# Antibody substitutions against an LppP/LprE family lipoprotein

The target, an LppP/LprE family lipoprotein: MEPILGKGDGCELPASAVCWLTDHPQPGIVLVEFVDTHGRPHQLVGKSAYFGGELVPTSTYPRPTTIQCTIEDINDDIATVSTWWLTGGPDRTPFIFEVRRDILGSTDRHPPSI

The starting antibody Fv: VH: QVQLQESGPGLVKPSETLSLTCTVSGFTPDNYSDHWVRQAPGKGLEWLGVIYSSEYTEYNTPFTSRLTISVDTSKNQFSLKLSSVTAADTAVYYCARAYLSTFEHWGQGTLVTVSS VL: EIVLTQSPDFQSVTPKEKVTITCRASQSILVVLHWYQQKPDQSPKLLIKHASNLQSGIPSRFSGSGSGTDFTLTINSLEAEDAATYYCQQLLSNPWTFGQGTKLEIK

A model of the two together, with the target as the first chain:
Amino acid sequence: MEPILGKGDGCELPASAVCWLTDHPQPGIVLVEFVDTHGRPHQLVGKSAYFGGELVPTSTYPRPTTIQCTIEDINDDIATVSTWWLTGGPDRTPFIFEVRRDILGSTDRHPPSI
Amino acid sequence: QVQLQESGPGLVKPSETLSLTCTVSGFTPDNYSDHWVRQAPGKGLEWLGVIYSSEYTEYNTPFTSRLTISVDTSKNQFSLKLSSVTAADTAVYYCARAYLSTFEHWGQGTLVTVSS
Amino acid sequence: EIVLTQSPDFQSVTPKEKVTITCRASQSILVVLHWYQQKPDQSPKLLIKHASNLQSGIPSRFSGSGSGTDFTLTINSLEAEDAATYYCQQLLSNPWTFGQGTKLEIK
């Protein structure tokens, strides 16, 4: 019924697409918010194709979306996840978050480019 | 509908501890944080600190040595303790619940006066 | 700390006029800026979130715009009940900060 996600699995982290920021670079840039395991809010910016759902400029916002991640570690009810497409800092490293394990979903793994 | 209500003494002596409780009623989704915000008479809003649903806390820098925020989940309450108060701590104290980055629900506020 | 500076501090306004209040952030906060209304002797009320998203139940005469460091709250055709103090607020980083407030009074 519910797949048990473990270390090394891809997953989808539920989030909210808050608004469409700009049409460039293509396909466009969105602002997304989610909470970590503590309930602390985080904001991520990235191409609309990096997020779940079909985010377009004419969508209503805010709307549900997901962030594709890899599970790097699990300790009890807390999962450490790394983002697939979103990177930051001068070294362009994935973002790392601790989130509740029980909110994570499985993913179909649909990269934005072929 | 979520409702918040502050309670506690309206008068506190200098050097003592100001103690307030916020009672939350109504249905609440998981992704929230609980905050204390104050407003000195005739002044603007000042954020004091937060307790997240995990009970992790963060405080505004001037208050890190004096402020404690705690929660009693069995009573749907969270609390403020501010030690070593002075007249500068006289204000209306609001509790507020935030979802993501916005304060969507506020208590009515309670005036606390610090006076001998 | 991100400082939010509002302008003006105070404005005396006539009903039906268009009113503009600005908020400037000390560094970019993207669109993570929210507006609150506080009427005398009341608690604040959320008006607009994420710069431009009108909160449910708020009259359409209120609108917001901006991104980065410069943000605007607009009241098209002011009504007497809009006499209040308006605050901008952000949390891109700790601490959560408010602007100093803009008080609107009816002439």

Numbering is sequential along each chain. Antibody residues are marked heavy or light.

The site spans several target strands and a loop. Heavy CDR-H2 meets target H38, G39 and R40, heavy N31 lies against target V35, and CDR-H3 reaches target E33 and F34. The light chain contacts target V18, C19, L21, E33 and Q43.

All structures and changes in binding described here are computed predictions, not measurements. Each design is compared with the template, meaning the best design so far.

## The heavy loops and light CDR-L1

Problem: What does heavy N31D do in CDR-H1?

Solution: It is predicted to be strongly deleterious. The asparagine rests against target V35, whereas the aspartate design cannot be placed reliably on the target. The two side chains are similar in size, so the likely cost is a negative charge beside a nonpolar surface.

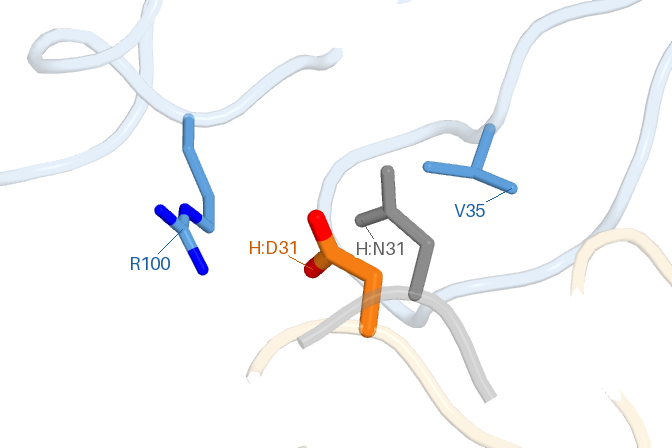
Heavy N31D, laid onto the template's pose near target V35 and R100, with the old side chain gray, the new one orange and target residues blue. The close-ups each come from a single predicted structure, whose polar contacts are dashed; the description keeps to bonds found in a majority of the models.

Problem: How does heavy S101G + light L30I fare?

Solution: The pair is expected to hurt. In the template, heavy S101 in CDR-H3 hydrogen-bonds to target E33, and light L30 in CDR-L1 grazes target L31 and V45. Glycine has no hydroxyl to offer, but the new pose is uncertain, and this design alone cannot separate the substitutions.

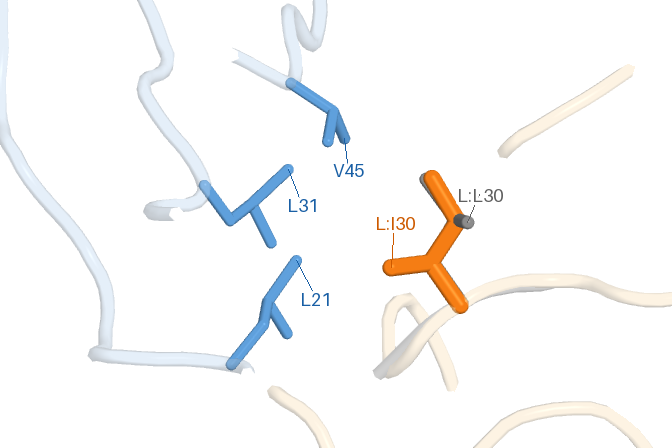
Light L30I with target L21, L31 and V45.

Problem: What follows from heavy Y52H + heavy L100F?

Solution: A deleterious effect is predicted. Heavy Y52 in CDR-H2 lies along target H38, G39 and R40, while heavy L100 in CDR-H3 meets target E33 and F34. No dependable pose emerges afterward. Either the smaller, more polar histidine or the bulkier phenylalanine could spoil the fit.

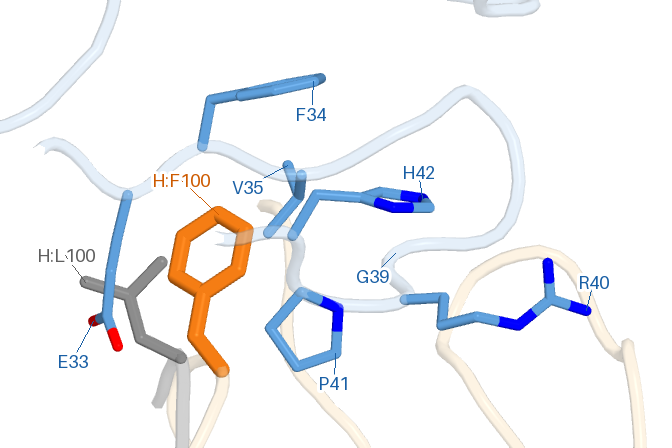
Heavy L100F, laid onto the template's pose, with target residues including E33, F34, V35 and P41.

Problem: What happens with heavy S101D?

Solution: It is expected to hurt badly. The serine hydrogen-bonds to target E33, and with aspartate the model finds no convincing arrangement. Replacing a hydrogen-bond donor with a carboxylate probably sets two negative charges against each other.

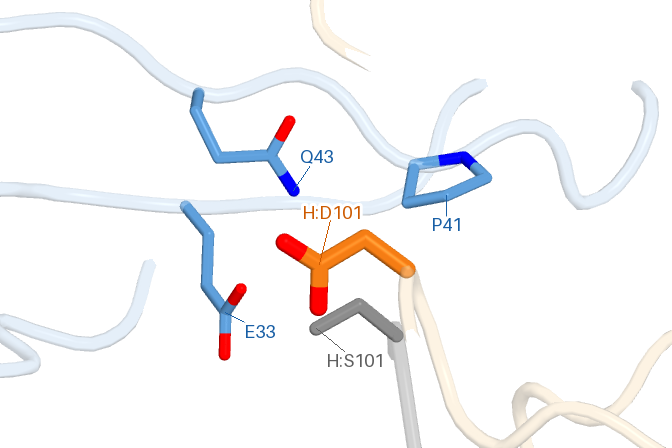
Heavy S101D with target E33, P41 and Q43.

Problem: What does light L30I do on its own?

Solution: It is predicted to be beneficial, and this design becomes the template. Where leucine only brushes target L31 and V45, isoleucine settles against target L21 and V45. Branching closer to the backbone seems to suit this hydrophobic patch. The result also points to heavy S101G as the liability in the earlier pair.

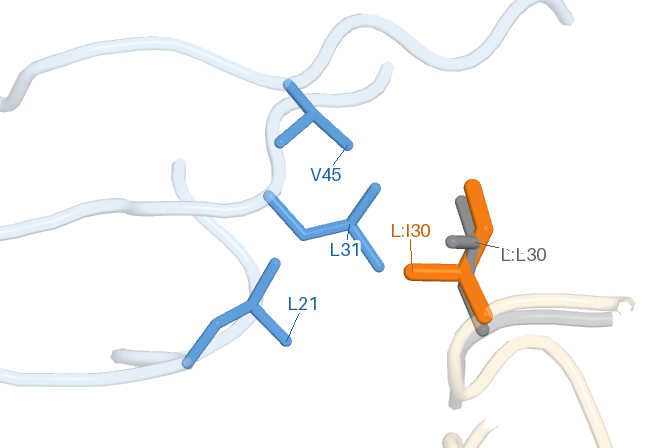
Light L30I beside target L21, L31 and V45.

## Light CDR-L2 and CDR-L3

Problem: How does light N53T + light W96Y compare with the template?

Solution: The pair is expected to help, and both substitutions are carried forward. Light N53 in CDR-L2 hydrogen-bonds to the backbone of target V18, while threonine makes no lasting contact. At light position 96 in CDR-L3, neither aromatic residue engages the target steadily. The contacts do not explain the gain, and neither substitution can be credited alone.

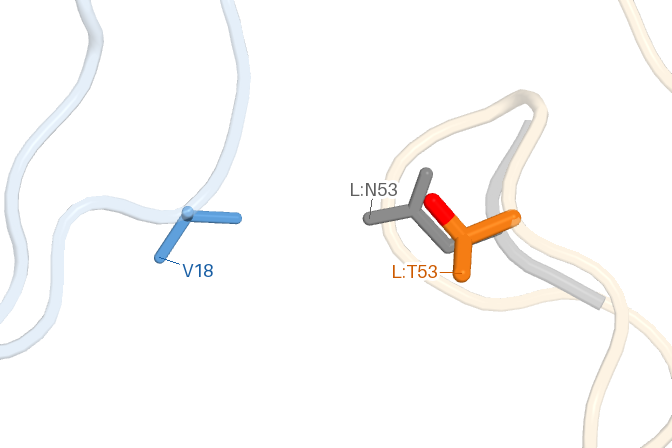
Light N53T near target V18.

Problem: Does light S93N in CDR-L3 change the prediction?

Solution: It is predicted to be about neutral, so the template keeps serine. Neither side chain has a persistent partner on the target, which may be why one small polar residue can stand in for another.

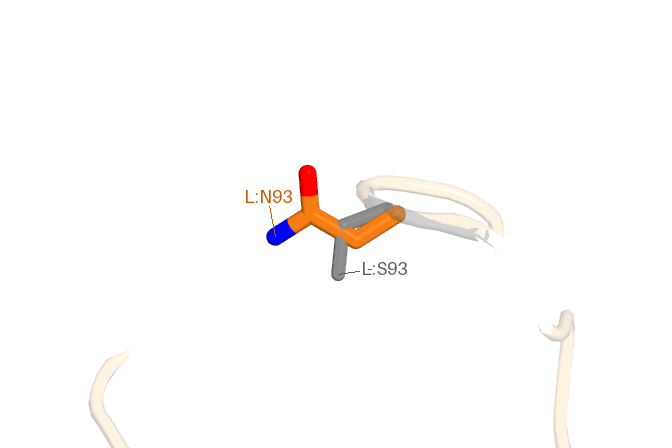
Light S93N, with no target residue near enough to draw.

## Aromatic positions in CDR-H2 and CDR-H3

Problem: What is the effect of heavy Y52D?

Solution: A strongly deleterious effect is predicted. The tyrosine lies against target G39 and R40. With aspartate, the antibody adopts a different pose, in which the new residue touches target H24 and P25 and hydrogen-bonds to H24 and the Q26 backbone. A short, charged side chain probably cannot replace the ring's packing, and the new contacts do not compensate.

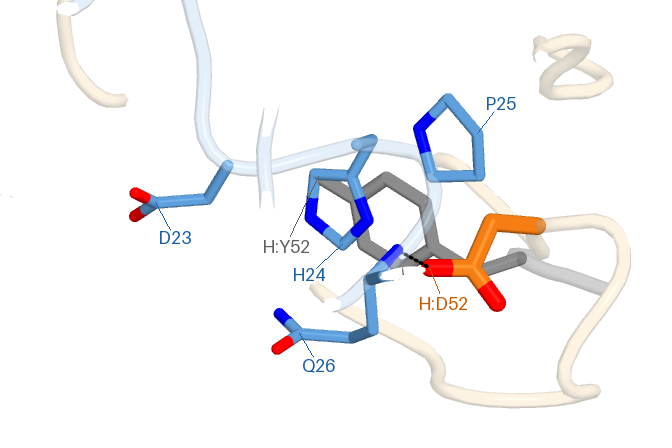
Heavy Y52D with target D23, H24, P25 and Q26, the old binder laid onto the new pose.

Problem: How does heavy F103M in CDR-H3 fare?

Solution: It is expected to help and joins the template. Neither residue is in steady contact with the target. Elsewhere, heavy Y52 gains packing against target P41, while heavy Y56 loses its hydrogen bond and packing with target R40. The flexible methionine may let the loops settle differently, though that indirect explanation is tentative.

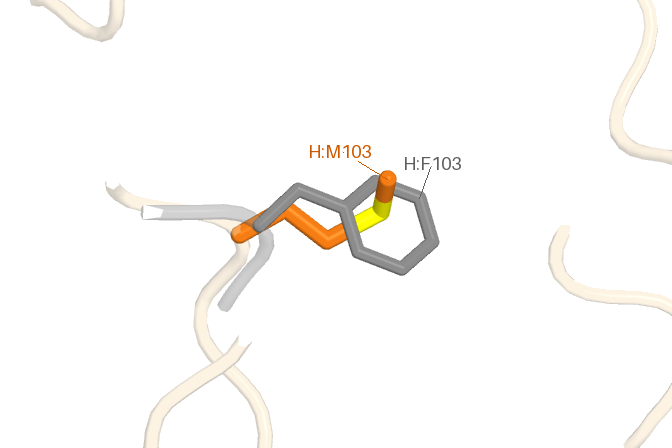
Heavy F103M, with no target residue close enough to show.

## Around target Q43, E33 and R40

Problem: What does light L91I do in CDR-L3?

Solution: This substitution is predicted to be deleterious. Both isomers only skim target Q43, but in the new design heavy L100 loses its packing against target E33. The altered branching may disturb the neighboring heavy loop.

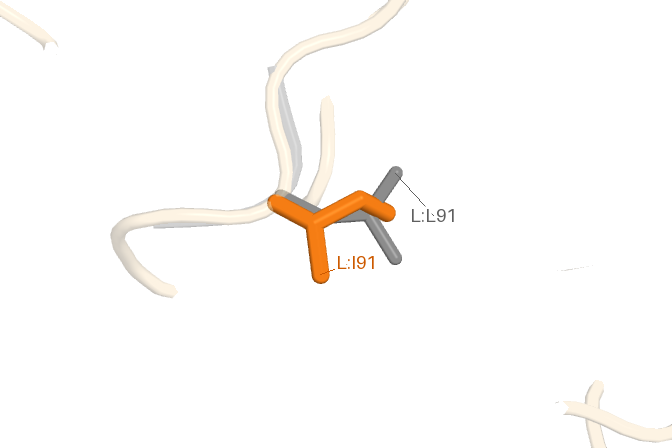
Light L91I, with no target residue within drawing range.

Problem: What comes of heavy S101T?

Solution: It is expected to hurt greatly. The pose changes, and threonine rests on target L31 in place of serine's hydrogen bond to target E33. Threonine retains a hydroxyl, so its added methyl group may be what prevents the original fit.

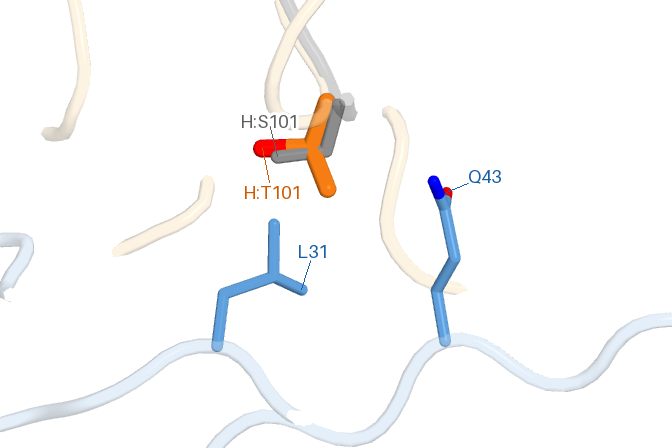
Heavy S101T with target L31 and Q43, the old binder laid onto the new pose.

Problem: How does heavy E58S + heavy L100D perform?

Solution: The combination is predicted to be highly deleterious. In the template, heavy E58 in CDR-H2 forms a salt bridge with target R40, and heavy L100 lies against target E33. The new design has no trustworthy pose. Serine removes the charge that pairs with arginine, and aspartate would put an acid beside an acid, so either or both could be responsible.

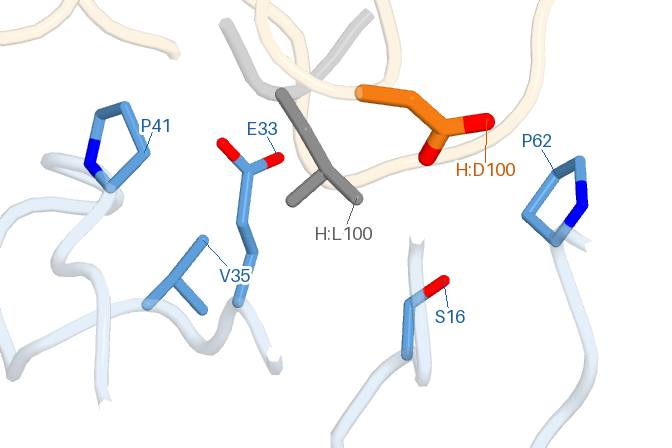
Heavy L100D, laid onto the template's pose, with target S16, E33, V35, P41 and P62.

Problem: What about heavy E58Y?

Solution: It is expected to hurt severely. The salt bridge to target R40 disappears, and tyrosine finds no stable contact in exchange. Aromatic rings can stack against arginine, but this position appears to favor a negative charge.

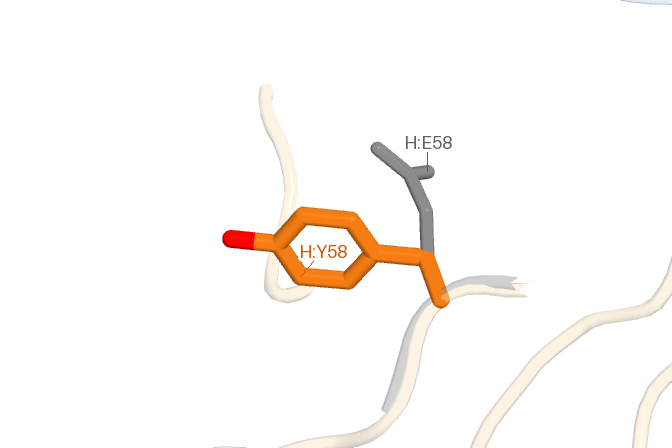
Heavy E58Y, the old binder laid onto the new pose, with no target residue near enough to draw.

Problem: What does heavy Y52H do by itself?

Solution: The prediction is strongly deleterious. Histidine keeps the contacts with target G39 and R40 but not P41. Heavy S53 also loses its hydrogen bond to the target H38 backbone, and heavy S54 loses a bond to the same residue. A new hydrogen bond from heavy S101 to target Q43 does not make up for this. The smaller ring seems to loosen the seating of CDR-H2.

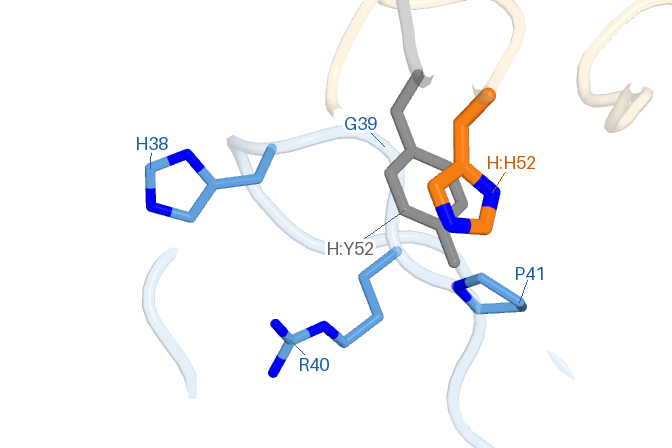
Heavy Y52H with target H38, G39, R40 and P41.

Problem: How does light L91F compare with the template?

Solution: It is expected to make little difference, and leucine stays. Leucine grazes target Q43, while phenylalanine grazes both P41 and Q43. There seems to be room for the ring, but little packing to gain from it.

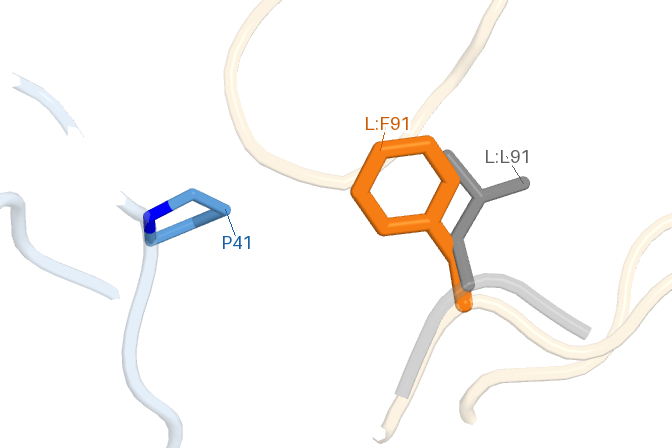
Light L91F near target P41.

Problem: What results from heavy Y52F + light L91N?

Solution: Together they are expected to hurt badly. In the template, heavy Y52 covers target G39, R40 and P41, and light L91 just reaches target Q43. The altered antibody cannot be positioned with confidence. One substitution removes a hydroxyl and the other makes a nonpolar position polar, and this design does not distinguish their effects.

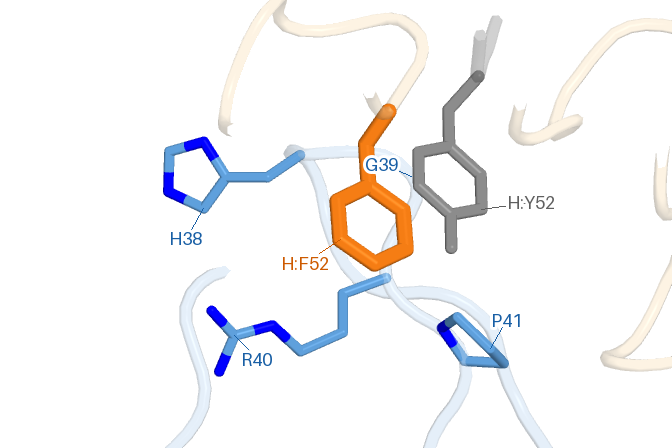
Heavy Y52F with target H38, G39, R40 and P41.

Problem: And heavy Y52F alone?

Solution: It is predicted to be strongly deleterious. Tyrosine's packing against target G39, R40 and P41 gives way to an uncertain pose. The hydroxyl therefore seems important, although the template's contacts show no hydrogen bond from it to the target that would explain why. This substitution could account for the preceding result, leaving the effect of light L91N unknown.

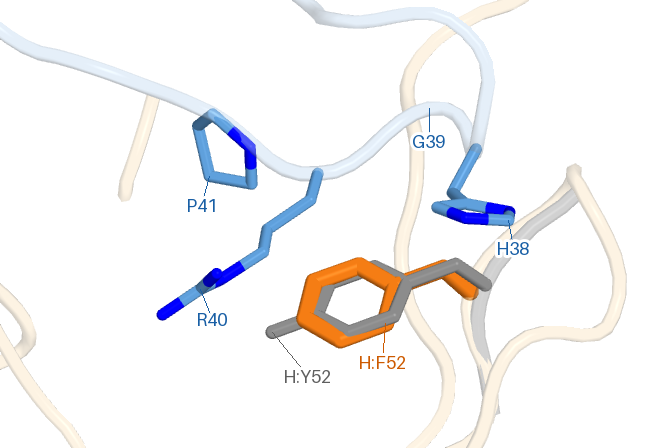
Heavy Y52F, laid onto the template's pose, with target H38, G39, R40 and P41.

## Light CDR-L1 at target L21

Problem: What is the effect of light V31I?

Solution: It is expected to hurt, so valine stays. Valine sits against target L21, while isoleucine reaches target C19, L21 and L31. The broader contact does not explain the loss, though the extra carbon may crowd a space that valine already fills.

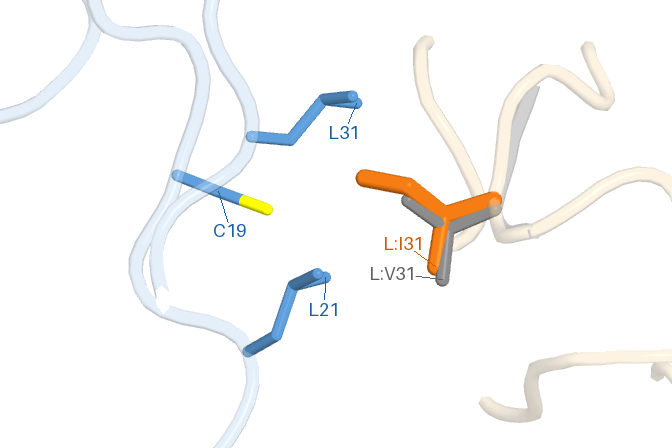
Light V31I with target C19, L21 and L31.

## What this target wants from a binder

The best design carries heavy F103M + light L30I + light N53T + light W96Y. Relative to the start, this combination is predicted to be strongly beneficial.

Its sequence: VH: QVQLQESGPGLVKPSETLSLTCTVSGFTPDNYSDHWVRQAPGKGLEWLGVIYSSEYTEYNTPFTSRLTISVDTSKNQFSLKLSSVTAADTAVYYCARAYLSTMEHWGQGTLVTVSS VL: EIVLTQSPDFQSVTPKEKVTITCRASQSIIVVLHWYQQKPDQSPKLLIKHASTLQSGIPSRFSGSGSGTDFTLTINSLEAEDAATYYCQQLLSNPYTFGQGTKLEIK

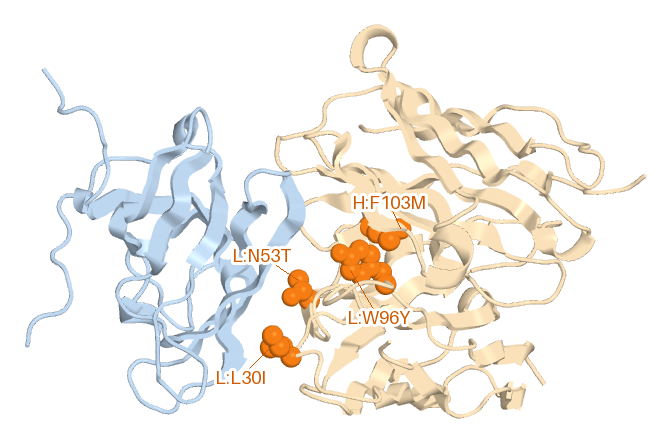
The whole final complex, with the target pale blue, the binder pale orange and the side chains that differ from the start as orange spheres.

On the heavy side, the predictions favor preserving the fit of CDR-H2 along target H38 to P41. That means tyrosine at heavy 52, glutamate at heavy 58 opposite target R40, and the hydrogen bonds from heavy S53 and S54 to target H38. At target E33, they favor a small hydroxyl donor, heavy S101, next to the nonpolar heavy L100, although the leucine is varied only in pairs. Against target V35, the uncharged heavy N31 is preferred to aspartate.

On the light side, they favor hydrophobic side chains of particular shapes: isoleucine at light 30 against target V45 and valine at light 31 against target L21. Light H50 covers target V18, and light V32 and L92 meet target Q43. Light 91 accepts leucine or phenylalanine more readily than isoleucine. Heavy M103 and the pairing of light T53 with light Y96 are also favored, despite making no steady contact with the target.

The predictions argue against new acids at heavy 31, 52 or 101, and against giving up the salt bridge to target R40. They also counsel care with substitutions that look conservative: adding a methyl group to heavy S101 or removing the hydroxyl from heavy Y52 is expected to hurt greatly.